Tuning a nanobody against a Eubacteriales macro domain

An aspartate on a helix is the most distinctive residue of this site: the starting nanobody surrounds it with tyrosine and arginine side chains. It belongs to a macro domain-containing protein from Eubacteriales.

Target sequence: MIINSCELEAIYGDIFDLDVECIVNPANNSLLGGGGLDGLIHQNDGEELLDDTVKLGGIYTSGAKITKAHKLKNDYIIHVVGPMDSNKKKNKLLEKTYLNLLSLADEYEIKSIAIPAISCGAFAMDIKDACKIAISAIKSYLQNHNSNIKKIYISLNNYKFFEEYKKLLDE

Starting nanobody: QLQLVESGGGLVQAGGSLRLSCTASGSALLVGWFRQGPGKEREFVAYIRASSDKTYYADSVKGRFTISRDNAKNTLYLQMNSLKSEDTAVYYCAAVRRVGGQYTAVWGKGTRVTVSS

Structure prediction before any mutation:
Amino acid sequence: MIINSCELEAIYGDIFDLDVECIVNPANNSLLGGGGLDGLIHQNDGEELLDDTVKLGGIYTSGAKITKAHKLKNDYIIHVVGPMDSNKKKNKLLEKTYLNLLSLADEYEIKSIAIPAISCGAFAMDIKDACKIAISAIKSYLQNHNSNIKKIYISLNNYKFFEEYKKLLDE
Amino acid sequence: QLQLVESGGGLVQAGGSLRLSCTASGSALLVGWFRQGPGKEREFVAYIRASSDKTYYADSVKGRFTISRDNAKNTLYLQMNSLKSEDTAVYYCAAVRRVGGQYTAVWGKGTRVTVSS
Repeated sequence: MIINSCELEAIYGDIFDLDVECIVNPANNSLLGGGGLDGLIHQNDGEELLDDTVKLGGIYTSGAKITKAHKLKNDYIIHVVGPMDSNKKKNKLLEKTYLNLLSLADEYEIKSIAIPAISCGAFAMDIKDACKIAISAIKSYLQNHNSNIKKIYISLNNYKFFEEYKKLLDE
Repeated sequence: QLQLVESGGGLVQAGGSLRLSCTASGSALLVGWFRQGPGKEREFVAYIRASSDKTYYADSVKGRFTISRDNAKNTLYLQMNSLKSEDTAVYYCAAVRRVGGQYTAVWGKGTRVTVSS
């Protein structure tokens, strides 16, 4: 799918293999590390990442903050905190999470970015609901802003999640 | 169950000093201090790296505050000198636990510091 010269594509595979300037880290509010992809990002980028993220002082839900990558091949890591499924404002907060991370990417003139399925791991949002919100938010951002972003990968390591995103992108 | 207990807060005149302590009740690596002023978000104060004791400070406290760790006592310290009214906050210590190869943050309940001018 192409929106205002930006290609939006779902990929089934390892986010660390994608040749992009920025990867998105699904963090928790402390920014001190966690499980899942957050843990792997800290493991793969090395100890200097924690030095950087601790200085950010945490982040509110729907927030986004950026650090440079160290051992990863990428230039930047954008840390985001999506809502938990139990949050009654989860849909609006998830939308705001995508809008905030894309705005931050443009602020740093990022041309290519890989985004995981935010809030669909331990935070337990339903993938069908979450992917509709994600795609709608990304489309809305690209349509309403003069973005420098040319490539967005939605990187899925779960094939069922990939199929949900692929359906919506191919319609 | 890991618990972090901060102490050493209190009322102090501007220009004064306080020393905060944080003791962990279980196996955890004490790493940093954060603070939250009235009506504000929690902000970074000081961090000490687990593997090397390398230290980092927020610009607002650099040169005035010193973080240190005593691993034998499982205690983290924050020496606060030349205190200013803007240092008024609840101070929280932070620890990380490694469970199954993943780091998990744990916070204390905080100790209140009030700096009067």

Numbering is sequential along each chain, with no antibody scheme. The aspartate is target D51, which hydrogen bonds to binder Y47 and Y56 and forms a salt bridge with binder R49. The nanobody also touches target E47, V54 and K55, while its Q102, Y103, A105 and W107 meet a target loop containing S30, L32, G34 and G35.

The structures are computed, and whether binding goes up or down is a prediction that no experiment has checked. Each mutant is built on and compared with the incumbent, the best design so far.

Mutant 1. Y56W makes the modelled interaction stronger. The tyrosine's hydrogen bond to target D51 goes, but tryptophan still lies against D51 and K55. Its broader ring probably covers this part of the helix well enough to repay the lost bond. W56 is carried forward.

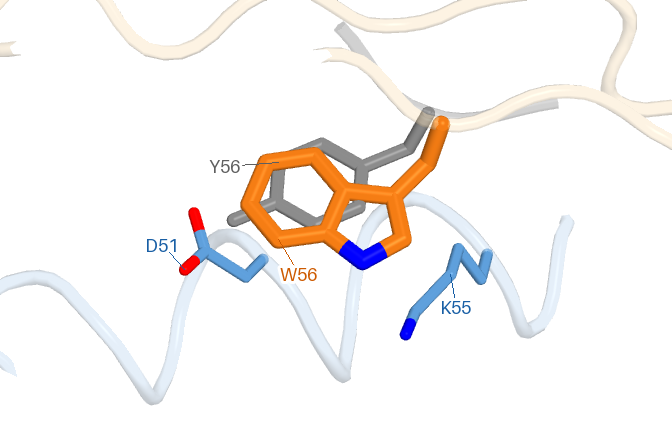
Y56W beside target D51 and K55, with the old side chain gray, the new one orange and target residues blue. The close-ups each come from a single predicted structure, whose polar contacts are dashed; the text goes by what most predictions agree on, which may be fewer bonds.

Mutant 2. D53G with W56Y ranks far worse, and the nanobody cannot be placed reliably. Binder D53 has no steady target contact, and W56Y restores a tyrosine that sits against target D51 and K55 in the starting design. That casts suspicion on the glycine, which may loosen the loop between binder R49 and position 56.

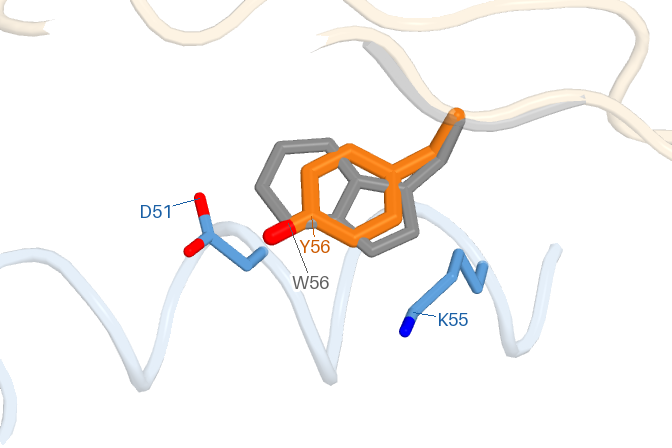
W56Y near target D51 and K55, with the mutant laid onto the earlier design's pose.

Mutant 3. Q102F leaves the ranking about the same. The glutamine rests on target G35, and phenylalanine spreads over both G34 and G35. Glycines expose backbone that a flat ring can cover, but the extra contact brings no clear benefit here. The incumbent keeps Q102.

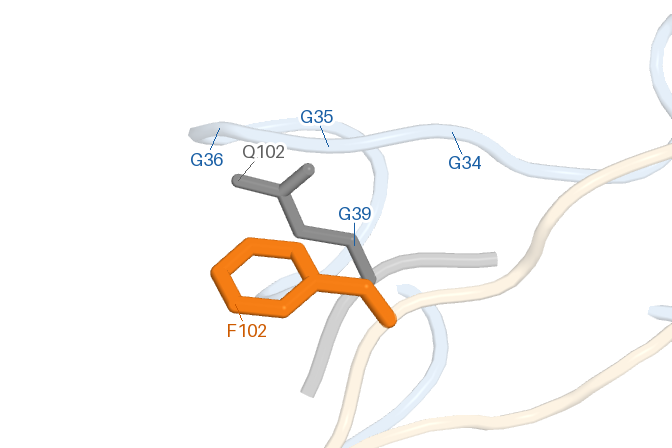
Q102F beside target G34, G35, G36 and G39.

Mutant 4. V31P plus R98K is strongly disfavored by the calculation, which finds no convincing complex. Binder V31 makes no lasting contact and binder R98 only grazes target Q43, so the contacts don't explain the drop. Proline might distort the binder's backbone, but its effect cannot be separated from the lysine's.

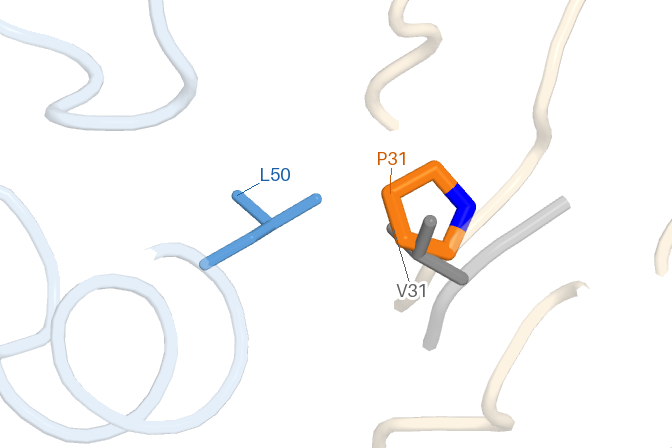
V31P shown with target L50.

Mutant 5. With R49H and Y103W, the design ranks far worse and its position becomes uncertain. In the incumbent, R49 forms salt bridges with target E47 and D51, which a shorter, mostly neutral histidine is unlikely to keep. Binder Y103 lies against target G33 and H42 and makes a backbone hydrogen bond with G34, an arrangement a bulkier ring could disturb. Either substitution could be responsible.

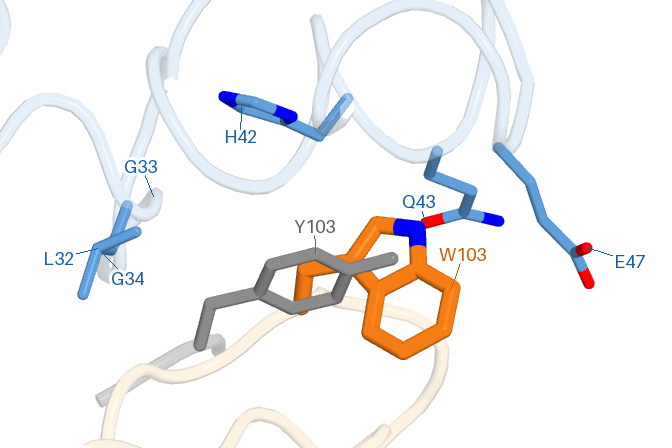
Y103W among target L32, G33, G34, H42, Q43 and E47.

Mutant 6. L30A with A105F is favored by the calculation. Binder position 30 has no steady contact before or after. At 105, alanine reaches target L32, whereas phenylalanine touches S30, L32, V54 and G57, spanning loop and helix. That added packing is the likelier cause, though the pair is not separated.

The pose also shifts. Binder F34 gains contact with target G57, binder Y47 with target K55, and binder Q102 with target G34. Binder F44 leaves target V54, binder Y103 leaves target H42, and binder S51 loses its hydrogen bond to target E47. Both substitutions join the incumbent.

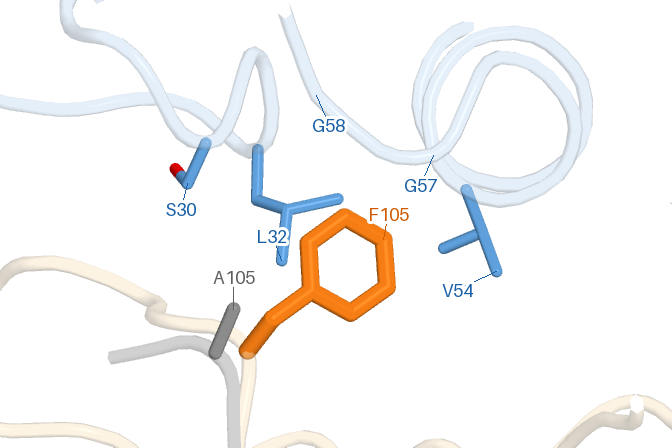
A105F among target S30, L32, V54, G57 and G58, with the old binder laid onto the new pose.

Mutant 7. W56R ranks far worse, with no dependable binding geometry. Arginine could in principle pair with target D51, but the tryptophan it replaces also lies on target K55. A flexible positive side chain probably gives up that flat packing surface and brings like charges together.

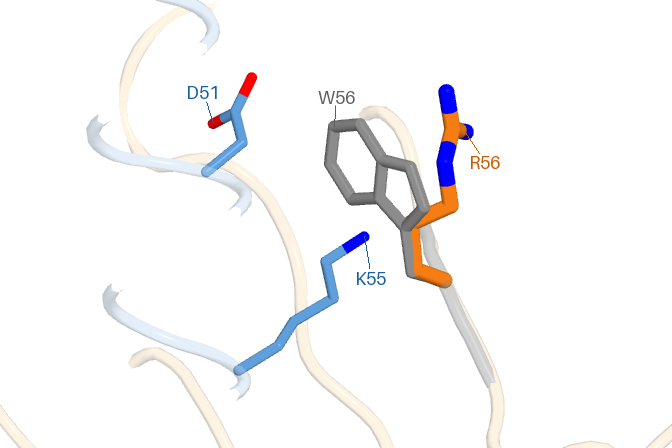
W56R near target D51 and K55, with the mutant laid onto the earlier design's pose.

Mutant 8. F105Y is heavily disfavored, and the calculation no longer settles on a pose. The substitution adds just a hydroxyl to the ring that sits among target S30, L32, V54 and G57. The likely reading is that the ring's tip has little spare room, or no partner for a buried polar group.

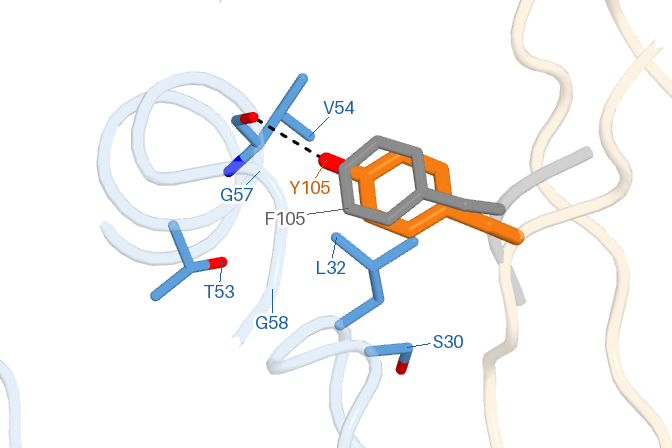
F105Y among target S30, L32, T53, V54, G57 and G58.

Mutant 9. V96Y and T104K together rank far worse and leave the complex poorly defined. Binder V96 sits against target L32, where a tyrosine may be too large. Binder T104 only brushes target S30 and L32, and lysine would put a long, charged side chain beside that leucine. The blame cannot be divided.

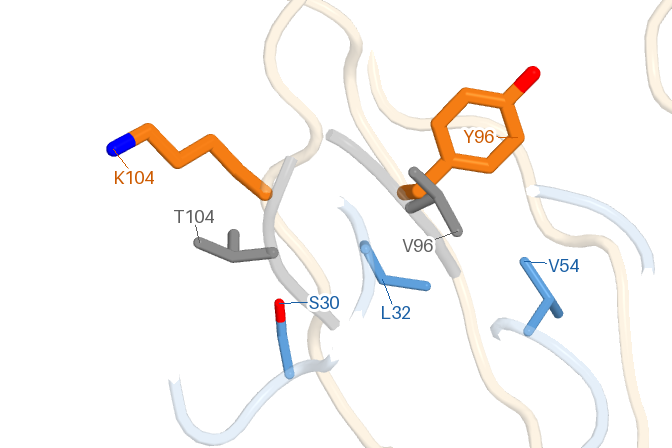
V96Y and T104K near target S30, L32 and V54, with the mutant laid onto the earlier design's pose.

Mutant 10. Combining W56Y with Q102R makes the modelled interaction much weaker. Tyrosine keeps contact with target D51 and K55 and recovers the hydrogen bond to D51, but offers a smaller ring. Arginine at 102 loses the glutamine's contact with target G34 and scarcely reaches target N28. Poorer packing at both positions may contribute.

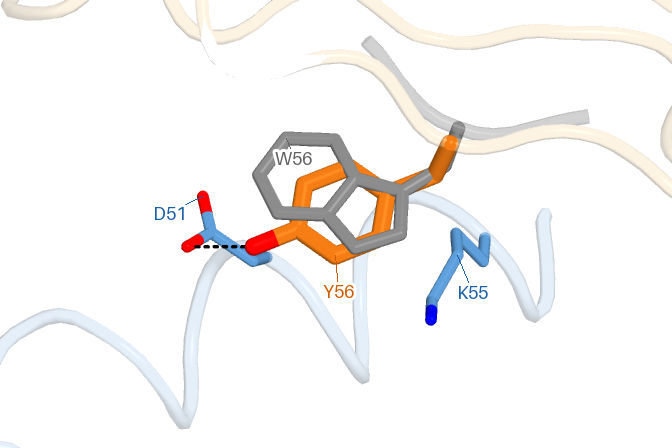
W56Y beside target D51 and K55.

Mutant 11. Q102S with F105L ranks far below the incumbent, and no trustworthy pose emerges. Both side chains shrink. Serine may fall short of target G34, and leucine, although hydrophobic, may not fill the space between target L32, V54 and G57 as a flat ring does.

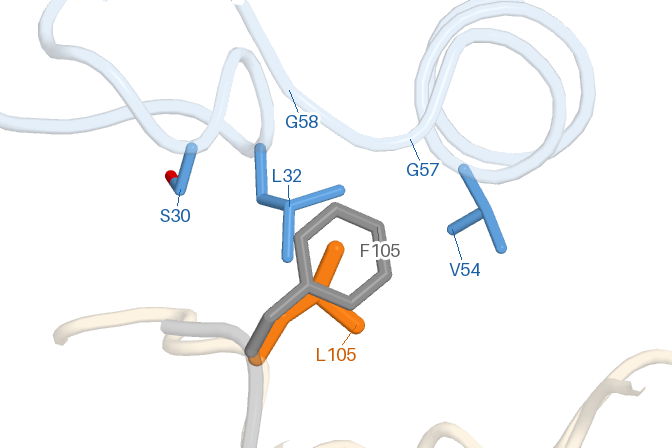
F105L among target S30, L32, V54, G57 and G58, with the mutant laid onto the earlier design's pose.

Mutant 12. With T104V and F105W, the modelled interaction gets much weaker. Valine skims target S30 and L32 just as threonine does. Tryptophan keeps the contacts with target S30, L32, V54 and G57 and adds a hydrogen bond to the S30 backbone. These contacts don't account for the loss, though a strained fit for the larger ring is possible.

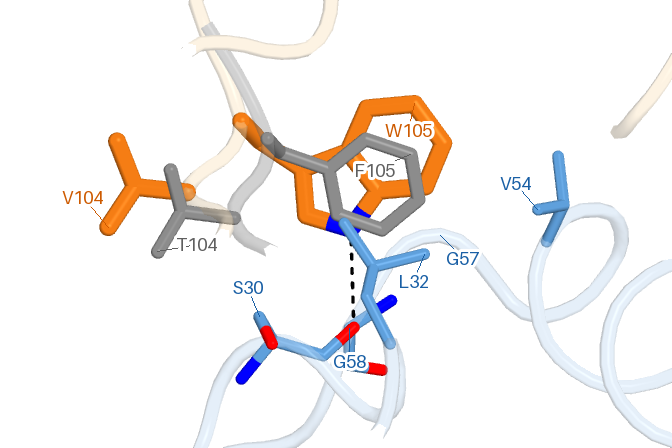
F105W and T104V beside target S30, L32, V54, G57 and G58.

Mutant 13. Y47D plus Y103R is strongly disfavored by the calculation, leaving the placement unresolved. Binder Y47 hydrogen bonds to target D51 and lies along D51, V54 and K55, so aspartate removes a ring and would set acid against acid. Binder Y103, in the incumbent's present pose, makes a backbone hydrogen bond to target S30 and covers L32, a surface probably less suited to arginine.

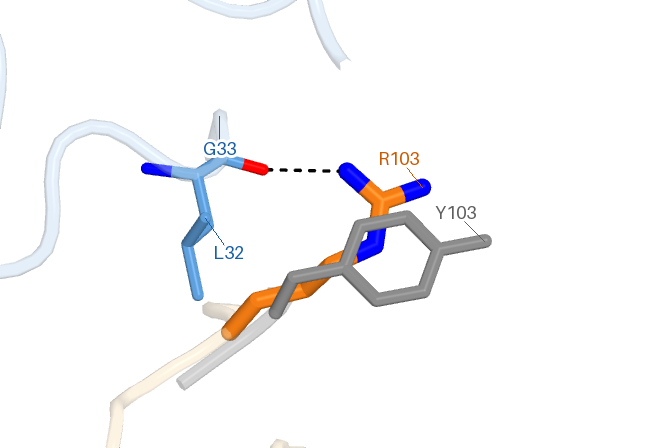
Y103R beside target L32 and G33.

Mutant 14. Y47R alone ranks far worse, again without a credible pose. A charge opposite to that of target D51 is apparently no replacement for this tyrosine. Its advantage seems to be the combination of a hydroxyl for D51 and a rigid ring for target V54 and K55.

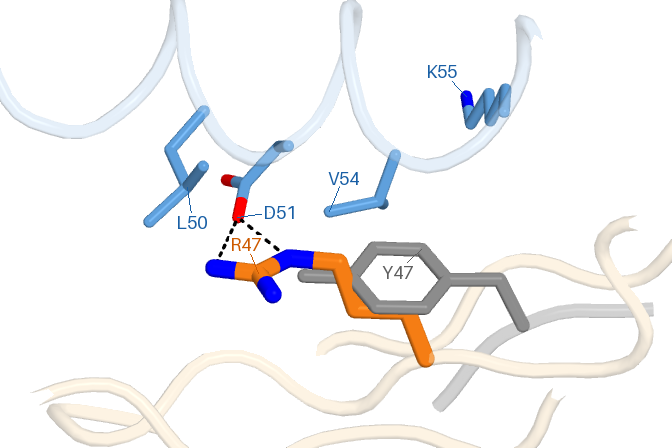
Y47R beside target L50, D51, V54 and K55.

Mutant 15. V96I with Q102F strengthens the modelled interaction. Isoleucine stays on target L32 with one more carbon than valine, and phenylalanine extends the contact at 102 from target G34 to G35 as well. Q102F is neutral in mutant 3, which hints at a role for isoleucine, but that comparison precedes the pose shift, so neither gets sole credit. Both are carried forward.

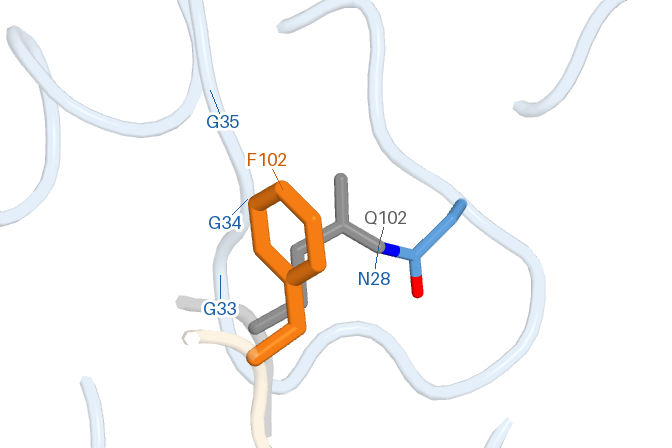
Q102F beside target N28, G33, G34 and G35.

Mutant 16. W56Y, now on its own, ranks worse. Either ring contacts target D51 and K55, and tyrosine again adds a hydrogen bond to D51. This agrees with mutant 1 and suggests that ring area matters more here than that bond. The incumbent keeps W56.

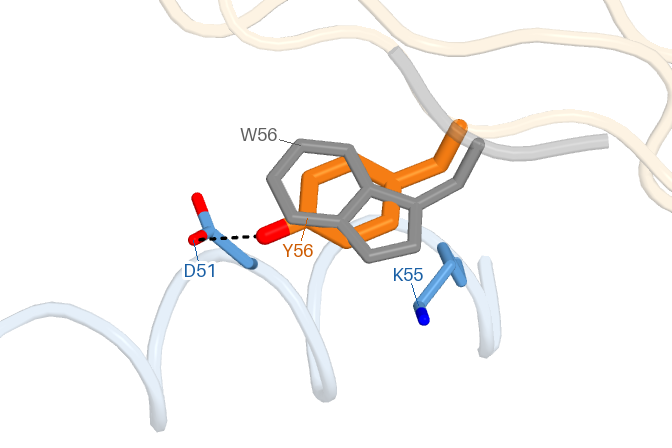
W56Y next to target D51 and K55.

Mutant 17. Y47F and Y103S make the modelled interaction far weaker. Phenylalanine cannot hydrogen bond to target D51 and, in a shifted pose, lies on target L32 and V54. Serine gives up Y103's packing against L32 while hydrogen bonding to target N29 and S30.

Elsewhere, binder R49 loses its salt bridge to target D51, and binder F34 and W56 come off target K55. Binder K54 now pairs with D51, and W56 hydrogen bonds to it and touches target L50. These replacements apparently do not make up for the lost arrangement.

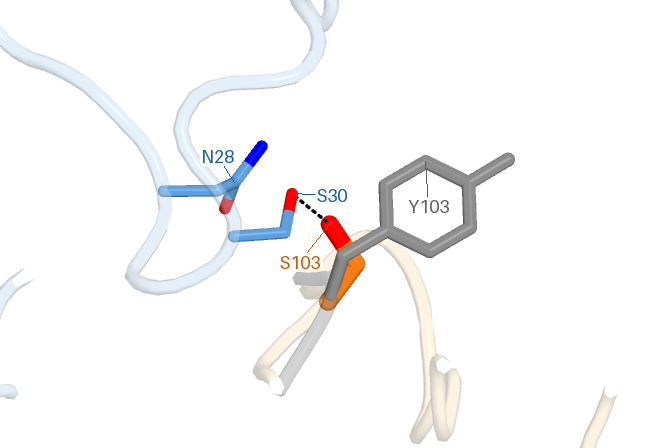
Y103S beside target N28 and S30, with the old binder laid onto the new pose.

The best design overall is mutant 15, which carries L30A, Y56W, V96I, Q102F and A105F. It ranks far better than the start, and its interface is predicted with moderate confidence.

Final nanobody: QLQLVESGGGLVQAGGSLRLSCTASGSALAVGWFRQGPGKEREFVAYIRASSDKTWYADSVKGRFTISRDNAKNTLYLQMNSLKSEDTAVYYCAAIRRVGGFYTFVWGKGTRVTVSS

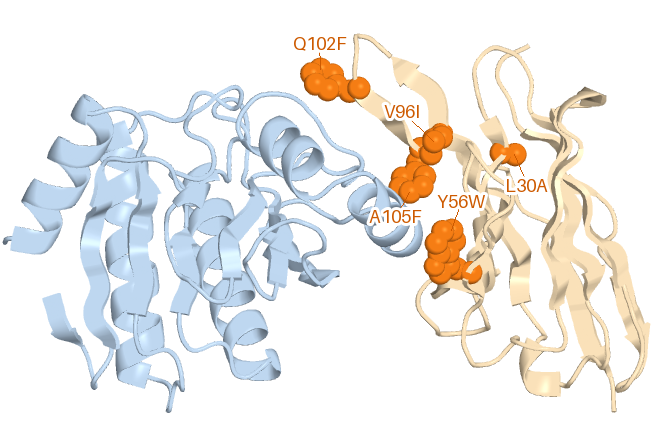
The whole final complex, with the target pale blue, the binder pale orange and side chains that differ from the start as orange spheres.

Along the target helix, the predictions favor aromatic packing together with specific partners for D51. That means tyrosine at binder 47 to bond with D51 and cover V54 and K55, arginine at binder 49 to pair with E47 and D51, and tryptophan at binder 56 across D51 and K55. Binder F34 and F44 add packing on the same lysine.

Toward the target loop, they favor phenylalanine at binder 105, between target L32 and V54, with a branched hydrophobic residue at binder 96 and tyrosine at 103 also covering L32. Phenylalanine at binder 102 fits over target G34 and G35, though its own benefit is unproven. The preferences at 49, 96 and 103 rest on paired substitutions and are less certain.

The predictions disfavor arginine in place of the rings at 47 or 56, and tyrosine at 105. Leucine or tryptophan at 105, proline at 31 and glycine at 53 all appear in poorly ranked pairs and deserve caution. An added hydrogen bond is a poor guide at this site, since several mutants gain one and still rank worse.